The surface covered by the starting binder was a largely helical patch of a CBS domain-containing protein from Gammaproteobacteria, where leucine and valine side chains lay among charged and polar neighbours. The binder was a helical minibinder of 77 residues.

The target sequence was MSDLTVSALMGKHPMAIALGTELTEVVEQLLQHKASGLPVVDANQRVVGFVSEQDCLRKLLVSSYHCEGSLIVDEFMHGEPLTVKESDSVVDVAEQMVNQKPKVYPVVDDQKRLVGLLSRHQVLRALKDTRRACDA

The starting binder sequence was SSSEEAAEALNAYGGGFRSEEERQELRAHKRELADFIRANPNDPRVKEFKIIIRLIMQMLGEENSPEAPAFYAVLAQ

Here is the predicted structure of the unmutated complex.
């Protein structure tokens, strides 16, 4: 059978945060989707950042004490997002995970446009299934 | 990478380790906000404080803890 690729496992309805999204709406998206973090995209769906629960909490706590105005995700996101491609081998991605990388990877095309999400759980499950095939 | 760099990367992407001291600070803040809401249910900041409580519960994985029902009661106000 063909090599197991990211495209075979990835979630194809990727959730993302648009640039310009206010902090409280970012948090609502994280809570609604039970996500510890989400990619941030520009108007062309290119992944330009990543934002986590920790990032949001830090900003909420500062806001509640200092009466600051609205924050938008552009102001506090991480601008060097870790991503994978649809054609990447799941085994290669798992090897990268040895360094305890994020629980979710944005999946991008050659133009860095978001096309999916790949979770650590999906990768681990796929590797377990591959091992069983070898045992047969 | 070093263990410190790996921990920072995990925290940045929501997968990091939290010390017991950090976890206790989050719990204390959550309780303080819940107490505030019980005492001040019409304060205009209550909506934001509920969001913070919900986020802390998710970050700590305490949505189903023995104490969770008391917080859900506050959130339902």
């Amino acid at each position: 059978m063909s090599d197991l690729t990211v495209s075979a496992l990835m979630g194809k309805h990727p959730m993302a945060i648009a640039l310009g999204t206010e902090l409280t709406e970012v948090v609502e998206q994280l809570l609604q989707h039970k996500a510890s973090g989400l990619p941030v995209v520009d108007a062309n769906q290119r992944v330009v950042g990543f934002v986590s629960e920790q990032d949001c909490l830090r900003k909420l706590l500062v806001s509640s004490y200092h009466c600051e105005g609205s924050l938008i995700v552009d102001e506090f996101m991480h601008g060097e997002p870790l991503t994978v491609k649809e054609s990447d081998s799941v085994v290669d991605v798992a090897e990268q995970m040895v360094n305890q990388k994020p629980k979710v990877y944005p999946v991008v095309d050659d133009q860095k446009r978001l096309v999916g999400l790949l979770s650590r759980h999906q990768v681990l499950r796929a590797l377990k299934d591959t091992r069983r095939a070898c045992d047969a | 990478s070093s263990s410190e760099e790996a921990a920072e990367a995990l925290n940045a992407y929501g997968g990091g380790f939290r010390s017991e001291e950090e976890r206790q600070e989050l719990r204390a803040h959550k309780r303080e906000l819940a107490d505030f809401i019980r005492a001040n249910p019409n304060d205009p900041r209550v909506k934001e404080f509920k969001i913070i409580i919900r986020l802390i519960m998710q970050m700590l994985g305490e949505e189903n803890s023995p104490e969770a029902p008391a917080f859900y009661a506050v959130l339902a106000q």

All structures and effects on binding described here were computational judgements of a predicted interface, and none was measured. At the outset, the binder's third helix supplied most of the contacts. Its Ile51, Ile52, Leu55, Ile56 and Met59 covered the patch around target Val27, Leu57, Leu60 and Leu61, while its Arg54 formed a salt bridge with target Glu28. Each mutant was made from the best design so far and compared with it.

The first mutant, Gln58His, was flagged as a gain in predicted affinity. On the third helix, glutamine had packed against target Leu31 and Lys34 and formed hydrogen bonds with Glu53 and the backbone of Ala35. Histidine preserved all of these, and a salt bridge appeared elsewhere, between binder Arg18 and target Glu53. The more rigid ring may have offered the same polar interactions with less freedom to move. His58 was carried forward.

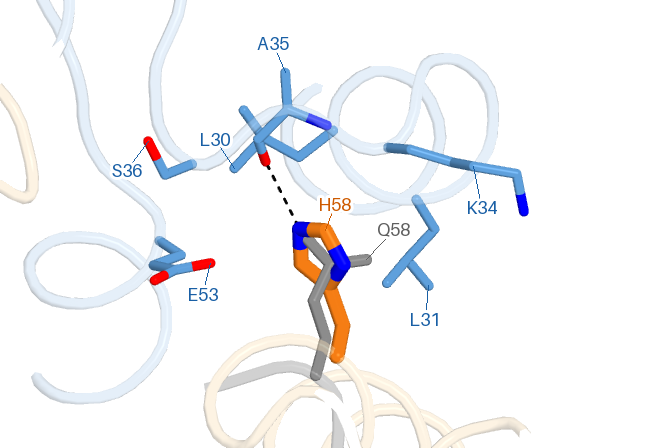
Gln58His beside target Leu31, Lys34, Ala35 and Glu53, with the old side chain in gray, the new one in orange and target residues in blue. Each close-up shows one of several predicted models, with close polar atoms joined by dashes; a bond that most other predictions lack is treated as absent in the text.

In the modelled complex, Arg18Gly was an affinity-reducing change and was discarded. Glycine removed the side chain that had reached from a binder loop to target Glu53, and the mutant could not be placed on the target with confidence. Loss of the charge pair, a more flexible loop, or both could have been responsible.

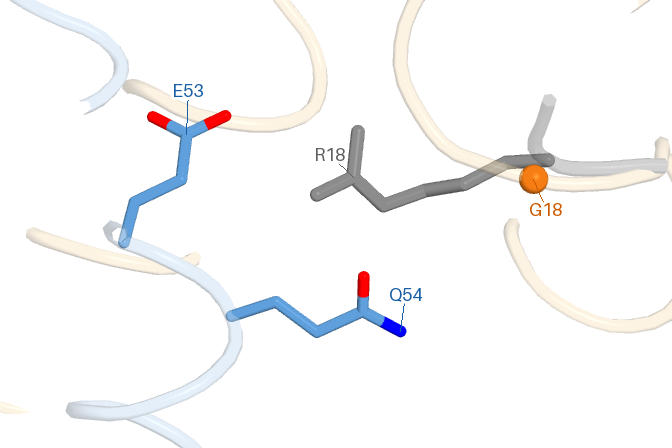
Arg18Gly, shown with target Glu53 and Gln54.

Asn11Leu could be regarded as neutral for predicted binding. In the first helix, the backbone of Asn11 had made a hydrogen bond to target Ser52, whereas leucine lay against target Leu124 in a shifted pose. A polar contact was thus exchanged for a hydrophobic one without evident benefit, and Asn11 was retained.

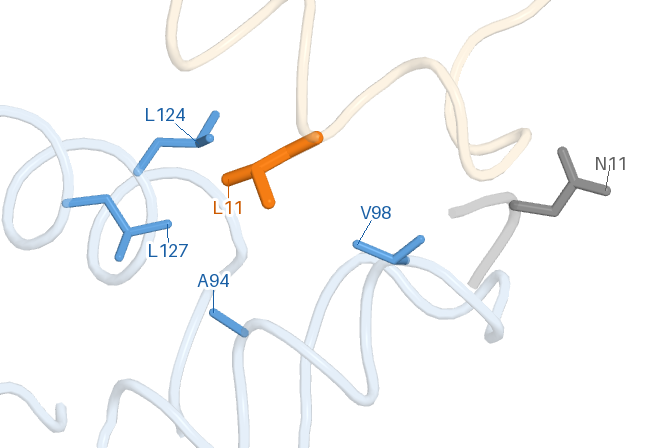
Asn11Leu near target Ala94, Val98, Leu124 and Leu127, with the old binder laid onto the new pose.

The Leu55Met mutant showed greatly reduced binding in the prediction. Leucine had projected from the third helix into the middle of the patch, among target Val27, Glu53, Cys56 and Leu57, and with methionine no reliable pose emerged. Since both residues are hydrophobic, the result suggested that this site depended on the compact, branched shape of leucine, which therefore stayed.

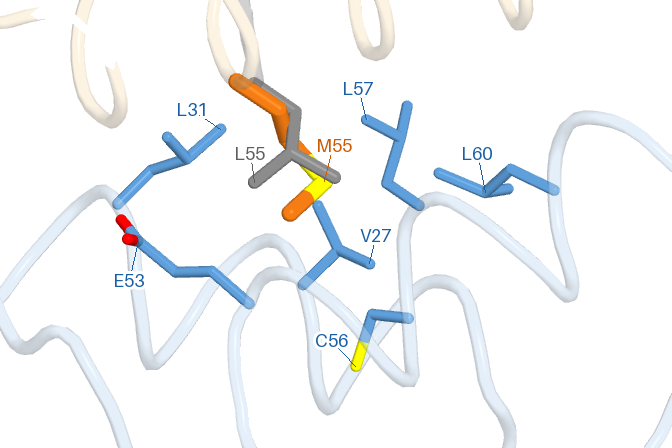
Leu55Met among target Val27, Glu53, Cys56 and Leu57.

Arg18Phe looked, computationally, like a far worse binder than the best design so far and was set aside. An aromatic ring could not replace the salt bridge to target Glu53, and the binder's placement again became uncertain. With both a minimal and a bulky uncharged residue faring poorly in this loop, the positive charge was the likeliest common requirement.

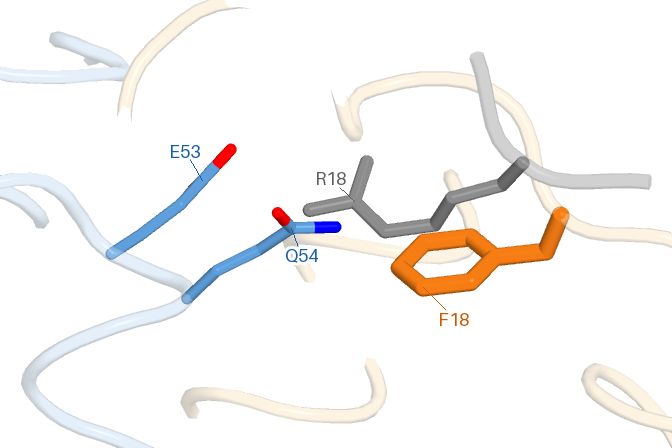
Arg18Phe, shown with target Glu53 and Gln54.

In the Ala12Tyr mutant, predicted recognition of the target was intact but no better. Alanine on the first helix had touched target His78, and tyrosine extended that contact to Pro81. The additional packing apparently contributed little, and the mutation was not adopted.

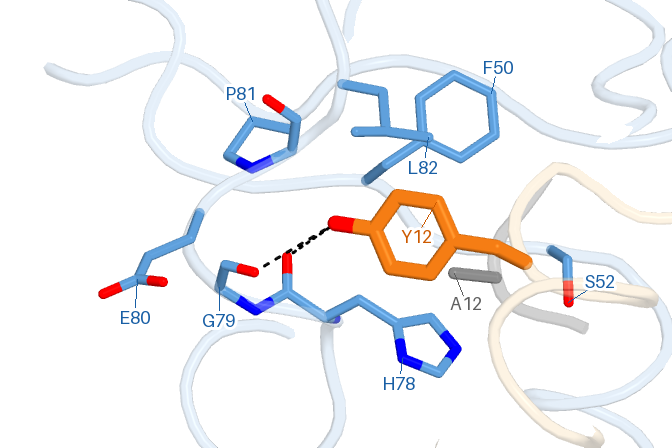
Ala12Tyr beside target Phe50, His78, Pro81 and Leu82.

For His58Phe, computed affinity was essentially flat. Phenylalanine packed against target Leu31, Lys34 and Ala35 but gave up the hydrogen bonds to Glu53 and the Ala35 backbone. Those bonds therefore seemed dispensable when another ring filled the space, perhaps because nonpolar packing compensated for them. His58 remained in place.

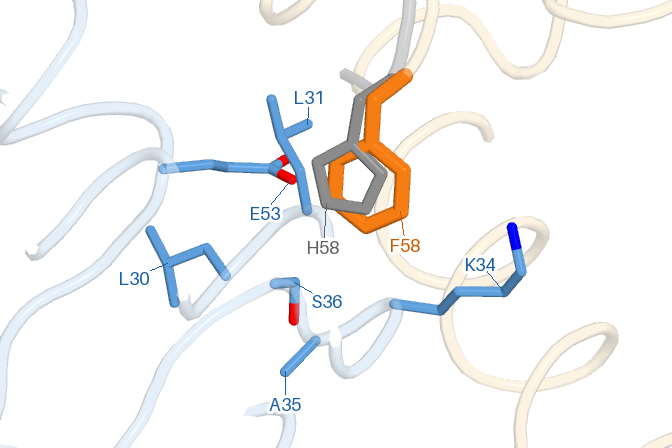
His58Phe beside target Leu31, Lys34, Ala35 and Glu53.

Ala12Gly was an affinity-neutral change in the modelled complex. Removing the methyl group ended the contact with target His78 and left the position without a consistent partner. As neither enlarging nor removing this side chain mattered much, it appeared peripheral to binding, and alanine was kept.

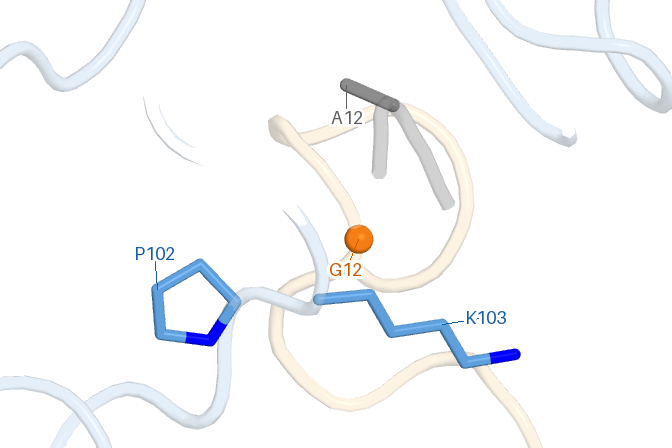
Ala12Gly near target Pro102 and Lys103, with the old binder superimposed on the new pose.

Tyr13Met amounted to a neutral mutation for predicted binding and was not taken further. The first-helix tyrosine had rested against target Phe50, Pro81, Leu82 and Pro102, with a hydrogen bond to the Leu82 backbone. Methionine held only the packing against Phe50 and Leu82, which implied that neither the ring nor its hydroxyl was essential.

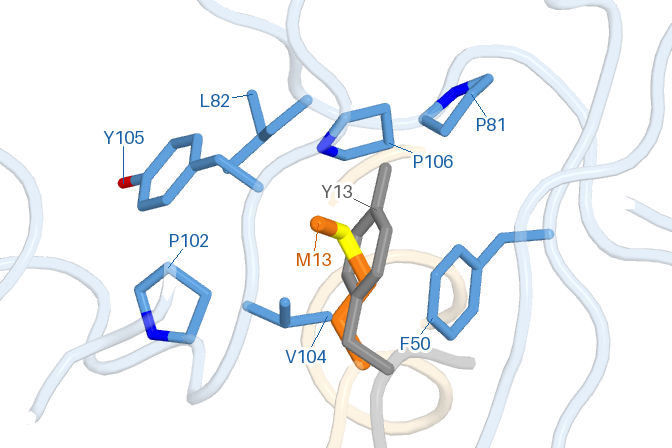
Tyr13Met among target Phe50, Pro81, Leu82 and Pro102.

The Ser3Pro mutant showed improved predicted binding and became the best design so far. Serine, near the start of the first helix, had made no persistent contact, whereas proline packed against target Val91. Proline is generally well tolerated in the first turn of a helix, and here it may have both restrained the backbone and presented a small hydrophobic surface to the valine.

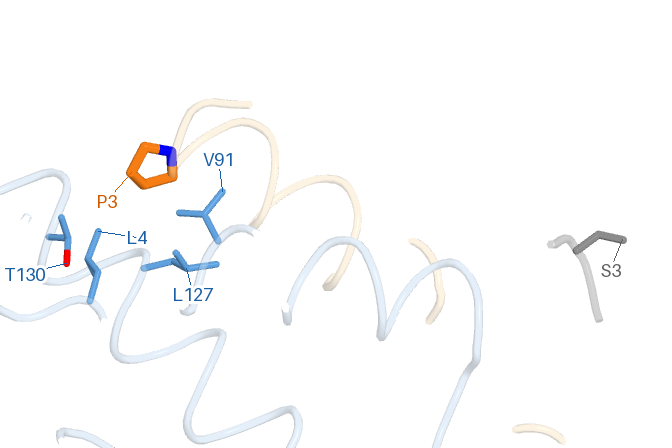
Ser3Pro near target Leu4, Val91, Leu127 and Thr130, with the old binder laid onto the new pose.

Leu26Trp looked in the prediction like a worse binder than the best design so far. Leucine on the second helix had only grazed target Leu57. Tryptophan engaged both Leu57 and Leu61, and binder Phe17 also reached Leu57, but the pose moved and the salt bridge from binder Arg18 to target Glu53 was lost. The large indole may have bought packing at the expense of that charge pair, a reading consistent with both Arg18 mutants. Leu26 was retained.

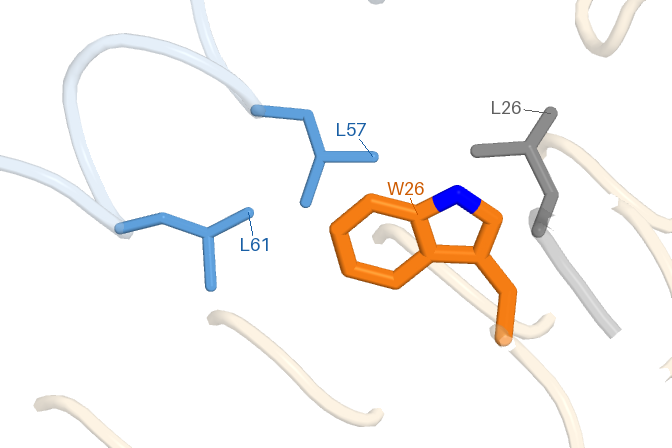
Leu26Trp beside target Leu57 and Leu61.

With Ile51Leu, modelled recognition of the target was better, and the mutation was carried forward. This third-helix position kept its contacts with target Thr24 and Val27 and gained Leu60, although binder Glu48 packed less closely against target Ser64. Moving the branch point one carbon away from the backbone plausibly let a side chain of the same size fit the hydrophobic patch more fully.

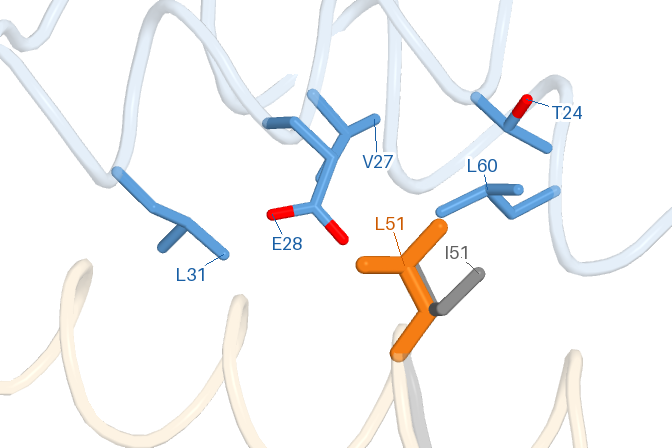
Ile51Leu among target Thr24, Val27 and Leu60.

The mutant combining Gln24Glu, Glu32Phe and Glu48Asn registered a rise in computed affinity, and all three mutations were kept. On the second helix, position 24 had no stable target contact before or after, while position 32 went from none to a light touch on target Tyr65. On the third helix, Glu48 had brushed target Ser63 and Ser64, and Asn48 brushed Thr24 and Ser64. Binder His58 also gained packing against target Ala35. These marginal changes did not clearly explain the improvement, and no single mutation could be credited.

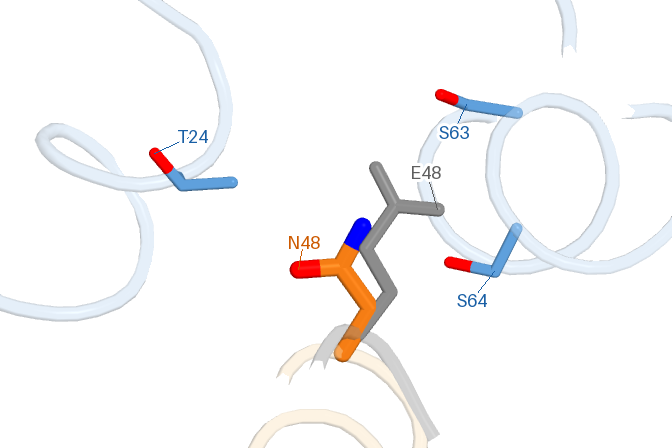
Glu48Asn beside target Thr24, Ser63 and Ser64.

Within the predicted complex, Gly14Glu was an affinity-neutral change. The loop glycine had lain just within reach of target Arg120, but glutamate formed no lasting contact despite its complementary charge. Elsewhere, binder Ala9 met target Val98 and binder Tyr13 gained a hydrogen bond to the backbone of target Lys101, while binder Phe17 lost target Lys103. These adjustments may have offset one another, and Gly14 stayed.

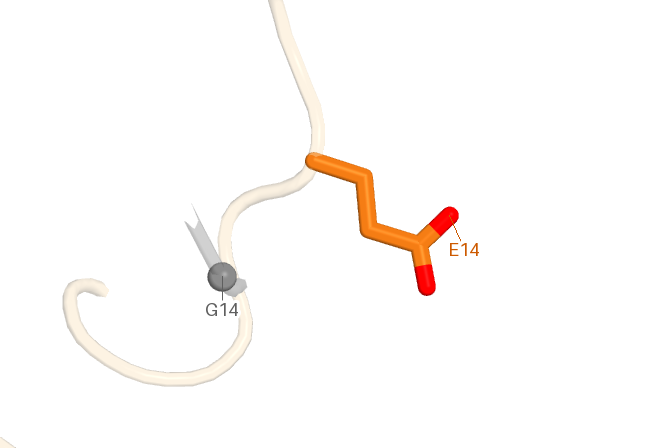
Gly14Glu, with the old binder laid onto the new pose and no target residue close enough to be drawn.

Taken together, Tyr13Gln, Leu55Val and His58Asp were a downgrade to predicted binding, and none was kept. Binder Tyr13 by this stage lay against target Lys101 and Arg120. In the mutant's altered pose, glutamine instead packed against target Phe50, Leu82 and Pro102 and made hydrogen bonds to the target backbone. Neighbouring binder residues also changed partners, with Ser1, Glu4 and Leu10 losing target Glu95, Arg131 and Val98, respectively. On the third helix, the shorter Val55 kept target Leu57 and gained Leu31 but lost Val27 and Cys56, while Asp58 gave up the histidine's hydrogen bonds and placed a negative charge beside target Glu53. Poorer filling of the patch and charge repulsion were both plausible causes, although the three effects could not be separated.

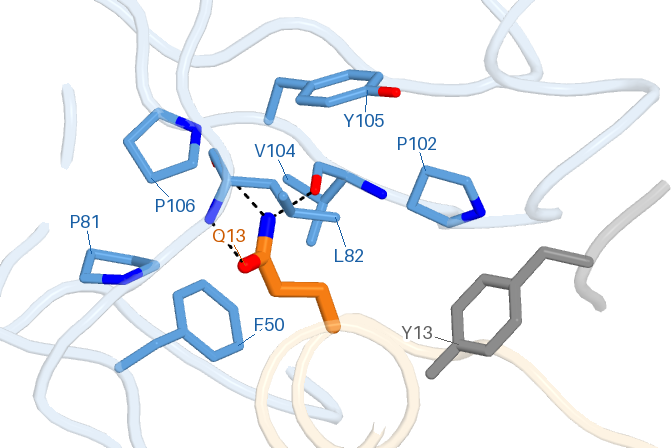
Tyr13Gln near target Phe50, Leu82, Pro102 and Val104, with the old binder superimposed on the new pose.

The Tyr13Val mutant showed essentially unchanged binding in the model and was not adopted. Valine maintained the contact with target Lys101 and exchanged Arg120 for Val98. As with methionine earlier, a smaller nonpolar side chain appeared to serve about as well as tyrosine.

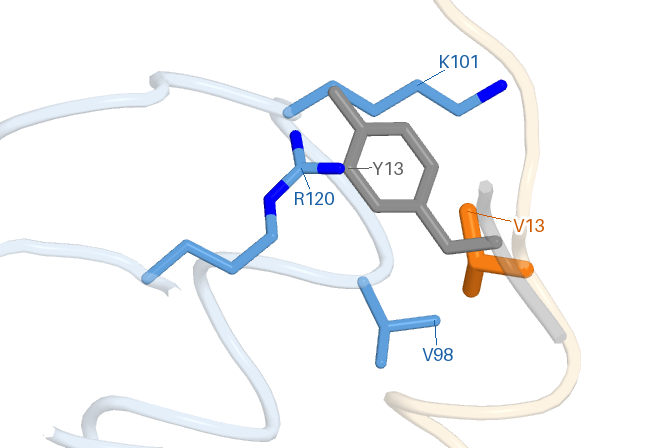
Tyr13Val beside target Val98, Lys101 and Arg120.

Leu51Lys was predicted to be a far worse binder than the best design so far and was rejected. Of the leucine's partners, target Thr24, Val27 and Leu60, lysine retained only Thr24. More distant contacts also disappeared, namely those of binder Leu10 and Tyr13 with target Arg120 and of binder Phe17 with target Lys103. The cost of burying a charge probably kept lysine off the hydrophobic surface that isoleucine and leucine had both occupied.

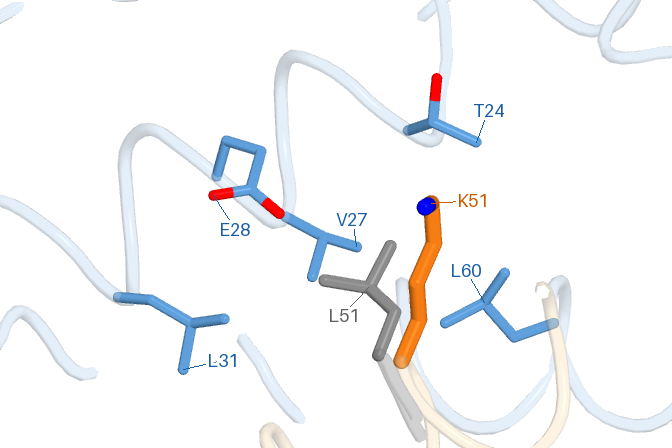
Leu51Lys among target Thr24, Val27, Glu28 and Leu60.

The best design overall carried Ser3Pro, Gln24Glu, Glu32Phe, Glu48Asn, Ile51Leu and Gln58His. Its predicted binding was far better than that of the starting design, and its interface was modelled with confidence.

Its sequence was SSPEEAAEALNAYGGGFRSEEEREELRAHKRFLADFIRANPNDPRVKNFKLIIRLIMHMLGEENSPEAPAFYAVLAQ

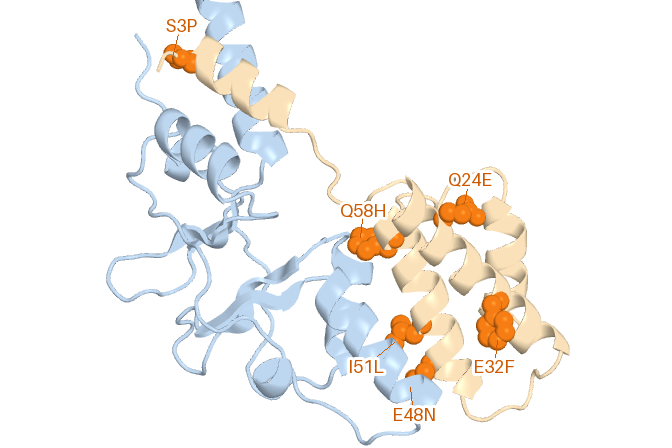
The whole final complex, with the target in pale blue, the binder in pale orange and the side chains that differ from the start as orange spheres.

Overall, the predictions favored a binder whose third helix laid closely fitting aliphatic side chains over target Val27, Leu57, Leu60 and Leu61. Leucine was the preferred residue among those tried at binder positions 51 and 55, supported by Ile52, Ile56 and Met59, which were never varied. Around this core, the favored design paired binder Arg18 with target Glu53 and the untested Arg54 with target Glu28, and a ring, either histidine or phenylalanine, suited position 58. The first helix covered a second patch, where proline was favored at position 3 against target Val91 and binder Leu10 lay among target Met97, Val98, Val123 and Leu124. Binder positions 11 to 14 tolerated the single mutations tried but gained nothing from them. The predictions argued against removing the positive charge at position 18, introducing one at 51, reshaping Leu55 or placing a residue as bulky as tryptophan at 26, and, less certainly, against an acidic residue at 58 beside target Glu53.